# Mutating a nanobody against a type-4 uracil-DNA glycosylase

The nanobody covers a patch of helices and loops on a type-4 uracil-DNA glycosylase from a Candidatus Bathyarchaeota archaeon. This surface mixes arginines and other polar residues with tyrosines, a tryptophan and a leucine. All structures here are computer models, and all binding effects are predicted from them rather than measured.

Target: MTEKLTKFKELNREIRGCRKCRLWLTRTHALPGEGNTSSKLILIAQAPGYTEDREGKMFIGPSGKKLDELFARVHIDREEIFMTNILRCMLPNYRRPRQDEINACTPYLDKEIELIHPKIIGTLGFVSARYIFKKYGIESELKFPYVCGKIFTVKDKKIIPLRHPAALLYNDSLQKEMIKNYGKLRKLLDSV

Starting binder: QVQLVESGGGLVQAGGSLRLSCAVSGRTSSIYAFGWFRQAPGKEREFVAGIKLKNGDKYVADSAKGRFTISRDNAKNSVYLQMDSLKPEDTALYYCAAVLKTSGNGGSRGNANIYWGQGTQVTVSS

In silico complex, binder last:
């Protein structure tokens, strides 16, 4: 077992047992990130949904189904990438996350990024984009949805904010735009 | 429907103790966690302590660690918060919460239902 895999095992144990914020009360499972720990691409979304919380698996609910449809259209396989969230625990009644919850949980994300050393970071939705823009000192105004699909270069990393796949649950007319922007993930993966 | 009634609050001097009780009634079979929250004037509601029913796991916030203990009595359908070494900073309205699973037939937005009591006032004087 490589040193990286050992560190991920330890990190994931910390996440699964986490008691650092109020979301502990309402979660069934705290969910570590999943996928290829040697990936050049990390996708970062907001938080697990109800289905994910109940089953203990990432992106298996309605939004995850939409994400898989996008991946099929742009030729991305889940097994080639790493997927994670800002928050590891479900938000009750799908309320917006609170800043103290984000502050408590994002050290886990920072460790995942450190261990993977990705070349490409894709953010799914506003909450993850806001955190990543702050983390990497991107001074561009975060105007959703206009920032979606723009590629920002910071040192040797590419950062691309994207609409969260949940948008397709509520507005089918976004499909062409989102396929175009998610296609940029494929192009970035091919160029590194 | 679940109903929660808190009791045991009151006025106590710093260093003192109080035991809060939460009587739980109604359709309790879907409850999987209980929590105590508090809200001081002008502040947001703060999570103080919690207990999971499946494995008995407990949580106590850092501000109350070592001073507060959560417990429950299944026979009496009650949840307790033992508060020791009370400080003026603990002054707040304390709420009991019960977390229920949705029916499992939820649509795309299945969620945990949280039921709240009316609260019991705890006032800690210097």
């Amino acid at each position: 077992m490589t040193e990286k895999l050992t560190k991920f095992k330890e990190l994931n144990r910390e996440i699964r047992g986490c008691r650092k914020c109020r979301l502990w009360l309402t979660r069934t499972h705290a969910l570590p990130g999943e996928g290829n720990t040697s990936s050049k691409l990390i996708l970062i979304a907001q938080a697990p949904g109800y289905t994910e919380d109940r089953e203990g698996k990432m992106f298996i609910g309605p939004s995850g189904k939409k994400l898989d449809e996008l991946f099929a259209r742009v030729h991305i396989d889940r097994e080639e990438i790493f997927m994670t969230n800002i928050l590891r625990c479900m938000l009750p009644n799908y309320r917006r996350p609170r800043q103290d919850e984000i502050n408590a949980c994002t050290p886990y994300l920072d460790k995942e990024i450190e261990l993977i050393h990705p070349k490409i970071i894709g953010t799914l939705g506003f909450v993850s984009a806001r955190y990543i823009f702050k983390k990497y000192g991107i001074e561009s105004e975060l105007k959703f949805p206009y920032v979606c699909g723009k590629i920002f270069t910071v040192k040797d990393k590419k950062i691309i904010p994207l609409r969260h796949p949940a948008a397709l649950l509520y507005n089918d007319s976004l499909q062409k735009e989102m396929i175009k922007n998610y296609g940029k993930l494929r192009k970035l993966l091919d160029s590194v | 429907q679940v109903q929660l009634v808190e009791s045991g609050g009151g006025l106590v001097q710093a260093g003192g103790s109080l035991r809060l009780s939460c009587a739980v009634s109604g359709r309790t079979s879907s409850i999987y966690a209980f929590g105590w929250f508090r809200q001081a004037p002008g502040k947001e509601r703060e999570f103080v302590a919690g207990i999971k029913l499946k494995n008995g796991d407990k949580y106590v916030a850092d501000s109350a660690k070592g001073r507060f203990t959560i417990s429950r009595d299944n026979a009496k359908n009650s949840v307790y918060l033992q508060m020791d070494s009370l400080k003026p900073e603990d002054t707040a309205l304390y709420y009991c919460a019960a977390v229920l699973k949705t029916s499992g037939n939820g649509g795309s937005r299945g969620n945990a239902n949280i039921y709240w009591g009316q609260g019991t006032q705890v006032t800690v004087s210097s």

Numbering runs sequentially along each chain, with no antibody scheme. Each trial mutates the best design so far and is compared with it. Only predicted improvements carry forward.

## Trial 1: I51→L + V99→F

Binder I51 in CDR2 grazes target W24, while V99 in CDR3 packs against target L25 and T26. How would you describe the impact of I51→L + V99→F on binding?

Result: Negative, most likely. The model finds no reliable pose. Phenylalanine may be too bulky for valine's space, but neither mutation is tested alone.

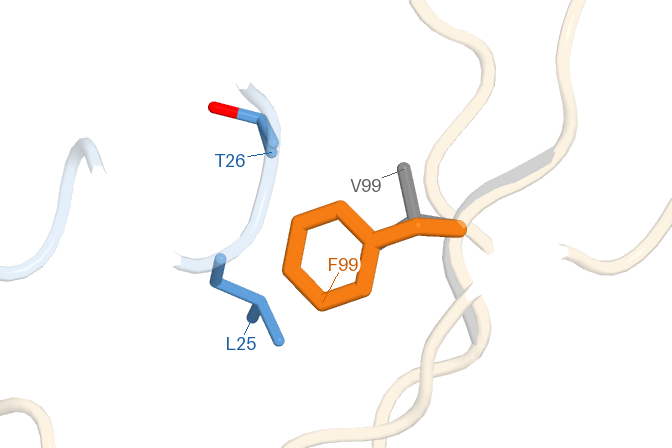
V99→F overlaid on the earlier pose beside target L25 and T26, with the old side chain gray, the new one orange and target residues blue. The close-ups each come from a single predicted structure, whose polar contacts are dashed; the discussion ignores those that don't recur across predictions.

## Trial 2: V99→Y + G104→W

Binder V99 rests on target L25 and T26, and G104 in CDR3 brushes target Y50. Could V99→Y + G104→W give the binder a tighter hold?

Result: No, a much looser hold is predicted, with no dependable pose. An aromatic at 99 again suggests crowding, though replacing flexible glycine with tryptophan could also be responsible.

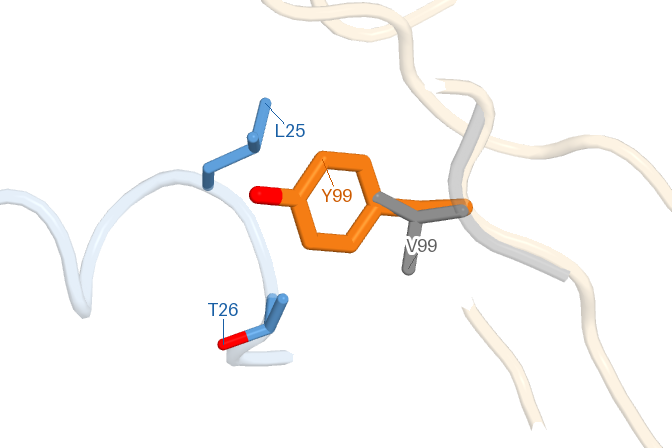
V99→Y overlaid on the earlier pose, with target L25 and T26.

## Trial 3: R109→K

Binder R109 in CDR3 only skims target Y94. For binding, is R109→K an upgrade or a downgrade?

Result: Neither; the prediction is a sideways move. Lysine makes no consistent target contact, but arginine probably had little to lose.

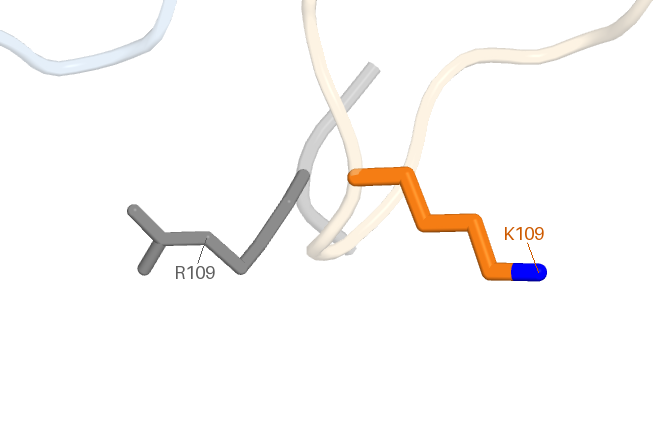
R109→K with the old binder overlaid on the new pose and no target residue near enough to draw.

## Trial 4: N111→I + N113→T

In CDR3, binder N111 packs against target P92 and Y94 and hydrogen-bonds to the target's N93 backbone. Binder N113 grazes that same asparagine. What's the binding outcome of N111→I + N113→T?

Result: A large predicted improvement, and both mutations carry forward. I111 packs against target N93 and Y94, while T113 remains marginal. Binder Y32 shifts its packing and hydrogen bond from target T26 to R27, and binder K101 gains a bond to the T26 backbone. A nonpolar side chain plausibly suits Y94's ring, but the credit belongs to the pair.

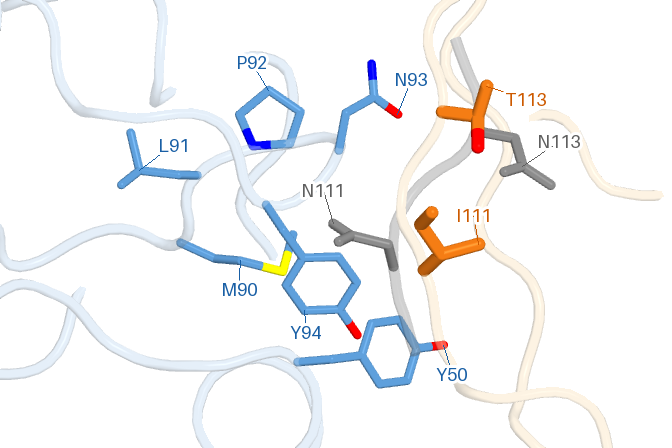
N111→I + N113→T with target Y50, M90, L91, P92, N93 and Y94.

## Trial 5: G35→M

Binder G35 in CDR1 lightly touches target L25. Is binding diminished in the G35→M variant?

Result: Yes, greatly diminished in the prediction, and no convincing pose emerges. Glycine's lack of a side chain probably leaves room for L25 that methionine would fill.

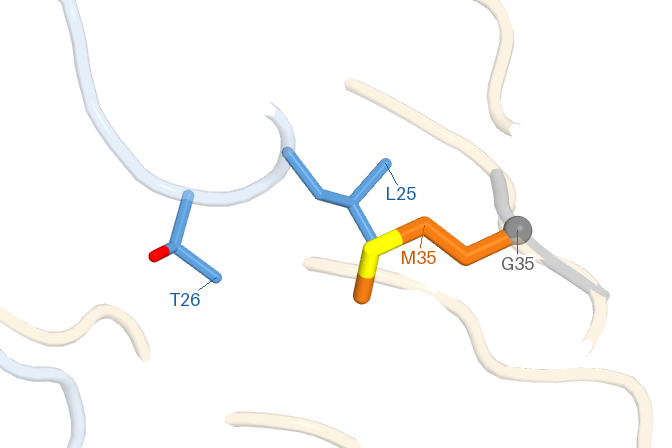
G35→M overlaid on the earlier pose, with target L25 and T26.

## Trial 6: S103→E

Binder S103 in CDR3 just reaches target Y50 and R54. Is the S103→E variant going to bind worse?

Result: No, it is expected to bind better, and E103 is kept. Glutamate packs against and hydrogen-bonds to Y50, and forms a salt bridge with R54. Its greater reach and negative charge likely explain the gain.

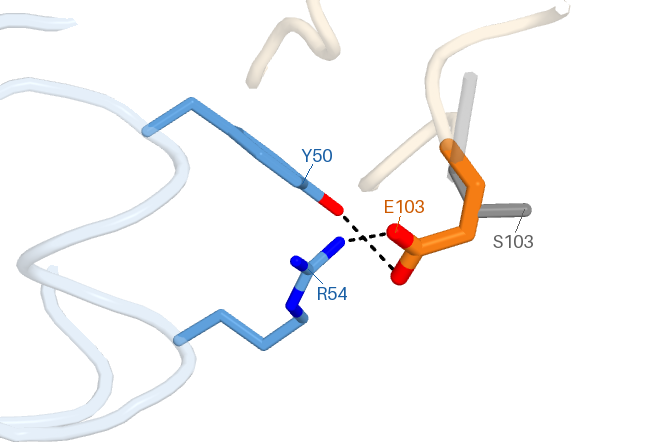
S103→E with target Y50 and R54.

## Trial 7: Y59→M

Binder Y59 in CDR2 lies against target R19 and W24. How would you describe the impact of Y59→M on binding?

Result: Positive, most likely, so M59 joins the best design so far. Methionine keeps both contacts and reaches target C21, while binder F47 loses its packing on W24. A flexible, uncharged chain may fit this spot better than a rigid ring.

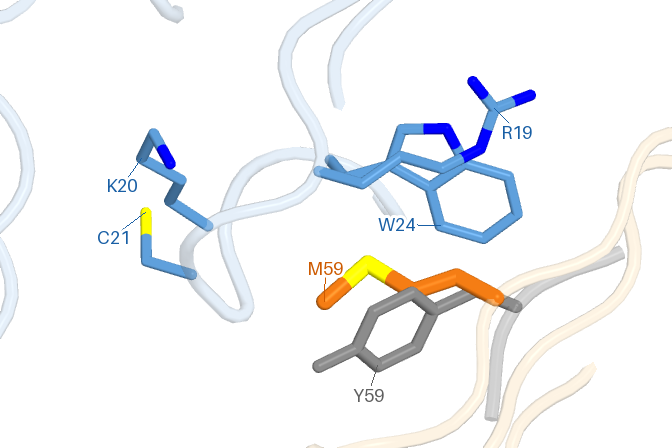
Y59→M with target R19, K20, C21 and W24.

## Trial 8: I111→V

Binder I111 sits against target N93 and Y94. Could I111→V tighten the hold?

Result: No, the predicted hold stays similar. Valine gives up N93 but retains Y94, suggesting that the ring is the more useful partner for a branched nonpolar side chain.

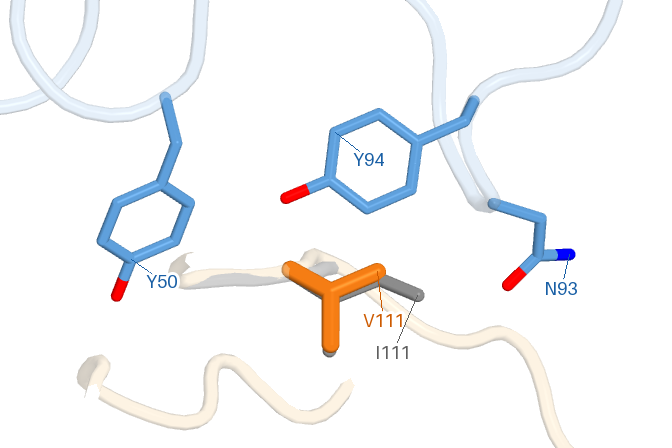
I111→V with target Y50, N93 and Y94.

## Trial 9: G110→I

The backbone of binder G110 in CDR3 hydrogen-bonds to target Y94. Is G110→I an upgrade or a downgrade for binding?

Result: A predicted downgrade. Isoleucine loses that bond and packs against target Y50, while binder K101 and E103 lose their contacts with Y50. The added bulk seems to displace useful neighbors.

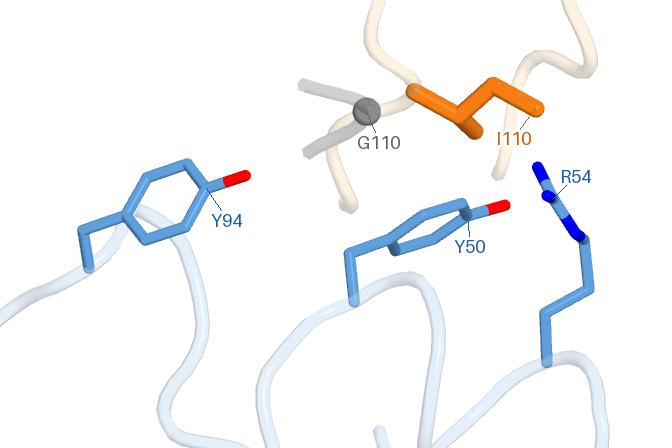
G110→I with target Y50, R54 and Y94.

## Trial 10: M59→R

Binder M59 nestles against target R19, C21 and W24. What's the binding outcome of M59→R?

Result: A predicted reduction. Arginine retains the packing and adds hydrogen bonds to the target backbone at R19 and K20, and binder F47 regains W24. These contacts do not explain the drop, but placing a positive charge beside R19 and K20 might.

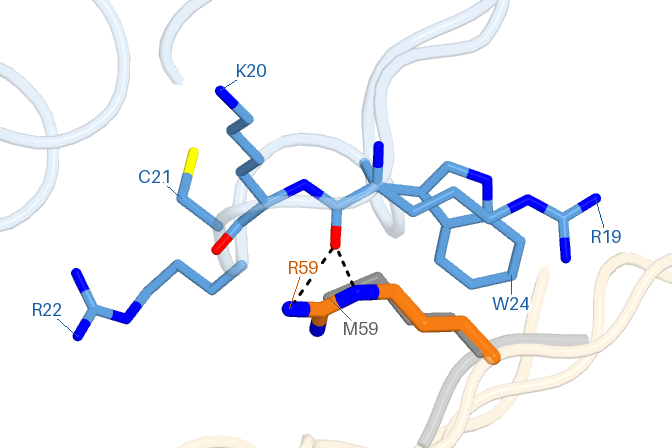
M59→R with target R19, K20, C21, R22 and W24.

## Trial 11: K101→S + R109→I

Binder K101 in CDR3 hydrogen-bonds to target T28 and the T26 backbone, packs against target Y50 and forms a salt bridge with target D53. Binder R109 now leans on target Y94. Is binding diminished by K101→S + R109→I?

Result: No, it is predicted to be undiminished. S101 keeps only the Y50 contact, while I109 packs against target P62 and Y94. Binder Y32 returns from target R27 to T26, binder A112 gains target M90, and binder M59 loses target C21. Gains may offset losses, or the lost bonds may be worth little.

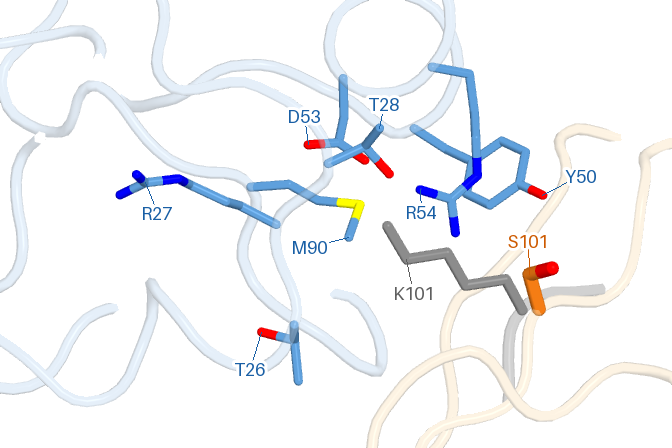
K101→S with target T26, R27, T28, Y50, D53, R54 and M90.

## Trial 12: A33→W + I51→L

Binder A33 in CDR1 packs against target L25, and binder I51 brushes target W24 and L25. Is the A33→W + I51→L variant going to bind worse?

Result: Yes, far worse in the prediction, with no trustworthy pose. Tryptophan plausibly crowds L25. However, I51→L also appears in the poorly posed variant of trial 1, so it cannot be cleared.

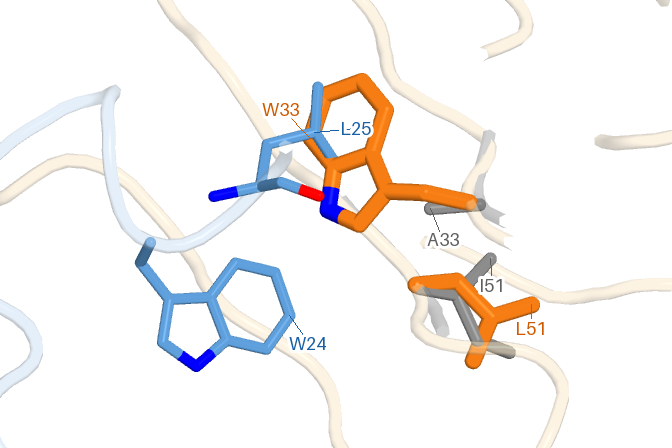
A33→W + I51→L overlaid on the earlier pose, with target W24 and L25.

## Trial 13: T102→R + A112→G

In CDR3, binder T102 skims target Y50. Binder A112 packs against target P92 and shares a backbone-to-backbone hydrogen bond with target N93. How would you describe the impact of T102→R + A112→G on binding?

Result: Negative, most likely. R102 finds no steady partner, and G112 loses the bond, only grazing target T26, M90 and P92. Binder Y32 shifts to T26, binder K101 loses its bond there, and binder I111 gains target Y50. Glycine may loosen the loop, though arginine could share the blame.

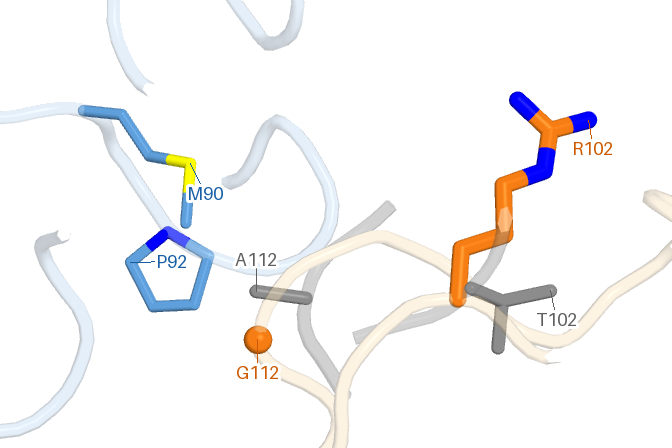
T102→R + A112→G with target M90 and P92.

## Trial 14: E103→I

Binder E103 packs against and hydrogen-bonds to target Y50, and forms a salt bridge with target R54. Could E103→I give a tighter hold?

Result: No, a looser hold is expected. Isoleucine makes only glancing contact with either residue. Binder K101 also loses Y50, and binder I114 loses target P92. With serine and isoleucine both trailing glutamate, the site appears to favor a carboxylate.

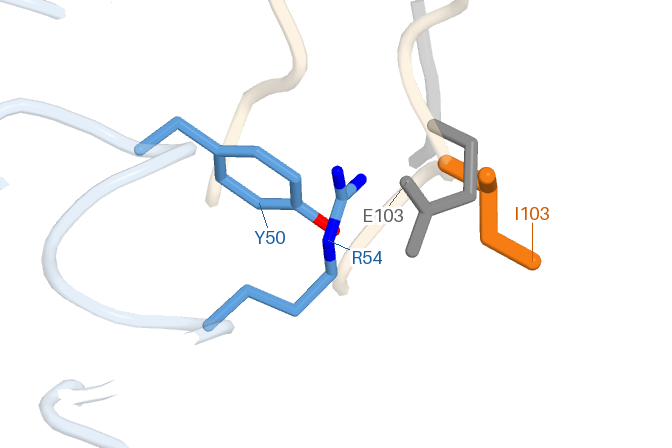
E103→I with target Y50 and R54.

## Trial 15: K101→S

Binder K101 makes polar links to target T26, T28 and D53 and rests on target Y50. Is K101→S alone an upgrade or a downgrade for binding?

Result: Neither; it is modelled as a sideways move. Serine again keeps only Y50. Binder Y32 moves to T26, binder F47 regains target W24, and binder M59 loses target C21. Lysine's polar links look dispensable even without R109→I, perhaps because Y32 takes over at T26.

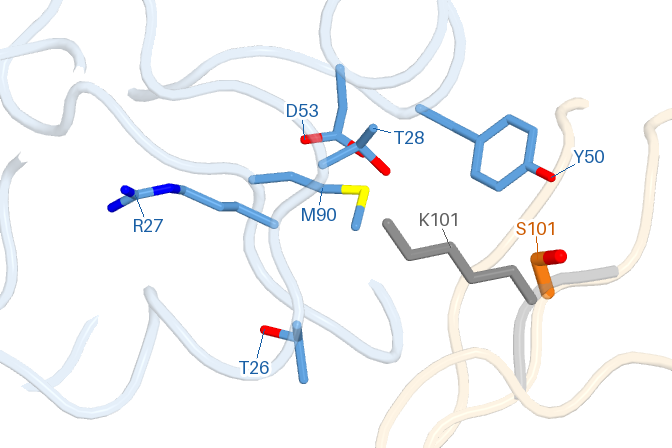
K101→S with target T26, R27, T28, Y50, D53 and M90.

## Trial 16: G50→A + R109→M

Binder G50 in CDR2 grazes target W24 and L25, and binder R109 packs against target Y94. What's the binding outcome of G50→A + R109→M?

Result: A computed reduction. A50 packs against W24 and L25, and M109 against target P62 and Y94, but binder A33, F47 and K52 all lose their packing on L25. Since position 109 tolerates other substitutions, alanine's methyl group is the likelier cause, although it is not tested alone.

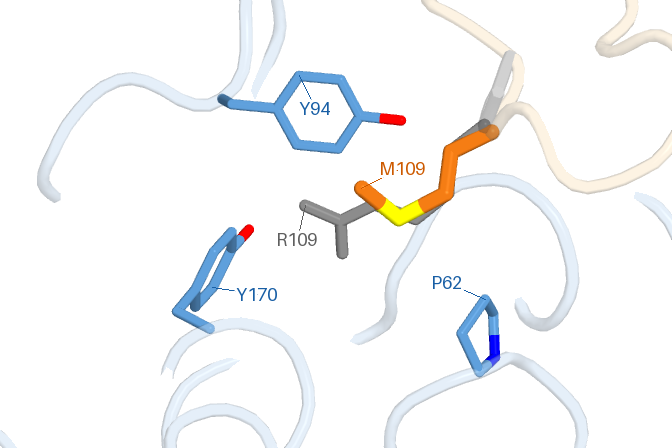
R109→M with target P62, Y94 and Y170.

## Trial 17: D57→F + G110→I

Binder D57 in CDR2 forms a salt bridge with target R19 and packs against target W24. Binder G110 hydrogen-bonds to target Y94 through its backbone. Is binding diminished by D57→F + G110→I?

Result: Yes, it is predicted to be greatly diminished. F57 only brushes R19 and W24. I110 trades the Y94 bond for packing on target R54, and binder K101 and E103 again lose target Y50. The drop exceeds that of G110→I alone, suggesting that losing aspartate's salt bridge adds to the cost.

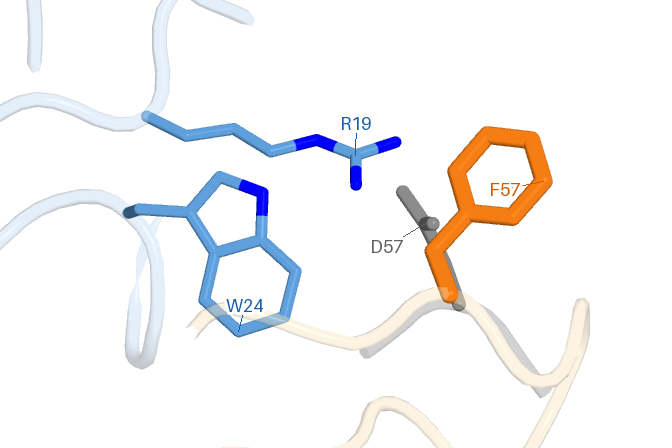
D57→F with target R19 and W24.

## Trial 18: K58→R

Binder K58 in CDR2 lightly touches target R19 and W24. Is the K58→R variant going to bind worse?

Result: No, it is expected to bind about equally. R58 hydrogen-bonds to R19 through its backbone, as lysine does in the starting design, so the side-chain swap probably offers little.

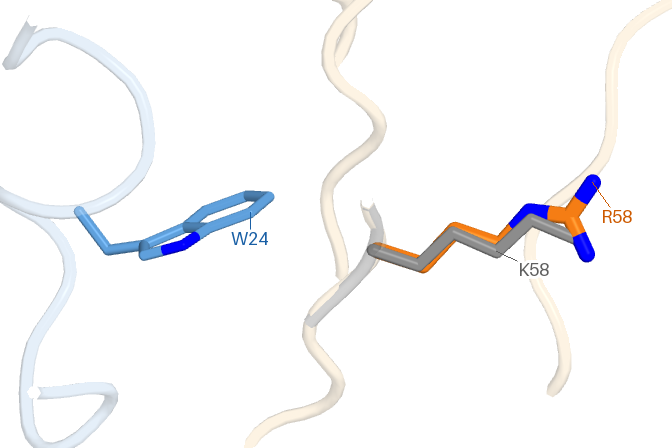
K58→R with target W24.

## The overall best design

The best design comes from trial 7 and carries Y59→M + S103→E + N111→I + N113→T. Its interface is modelled with confidence, and its predicted binding is far better than that of the starting design.

Final binder: QVQLVESGGGLVQAGGSLRLSCAVSGRTSSIYAFGWFRQAPGKEREFVAGIKLKNGDKMVADSAKGRFTISRDNAKNSVYLQMDSLKPEDTALYYCAAVLKTEGNGGSRGIATIYWGQGTQVTVSS

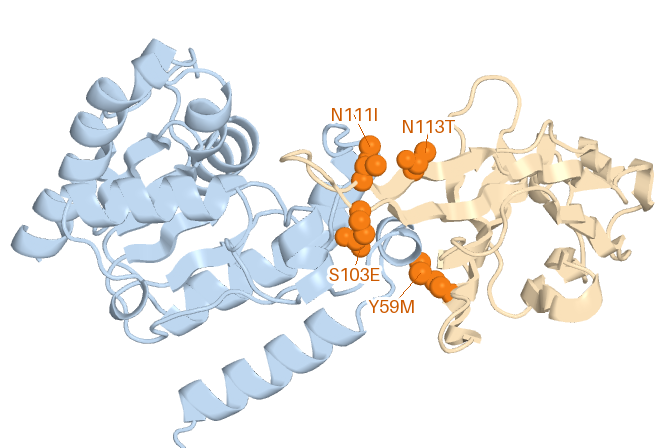
The whole final complex, with the target pale blue, the binder pale orange and side chains that differ from the start as orange spheres.

## What this target wants from a binder

The predictions favor a close fit around target L25, supplied by binder A33, F37, F47, K52 and V99, with glycines at 35 and 50 leaving room. Every variant that enlarges 33, 35, 50 or 99 fares worse, though only G35→M is tested alone.

Target arginines appear to favor acidic partners. Binder E103 pairs with R54 and also engages target Y50, binder D57 pairs with R19, and the unmutated framework E44 pairs with R98. Against target R19, C21 and W24, flexible, neutral methionine at binder position 59 is preferred to tyrosine or arginine.

Along target P92 to Y94, the predictions favor glycine at binder position 110, isoleucine or valine at 111, and keeping A112 and T113. Binder positions 58, 101 and 109 tolerate some change. They argue against bulk near target L25 or at binder 110, positive charge at binder 59, and nonpolar replacements for the binder's acids at 57 and 103.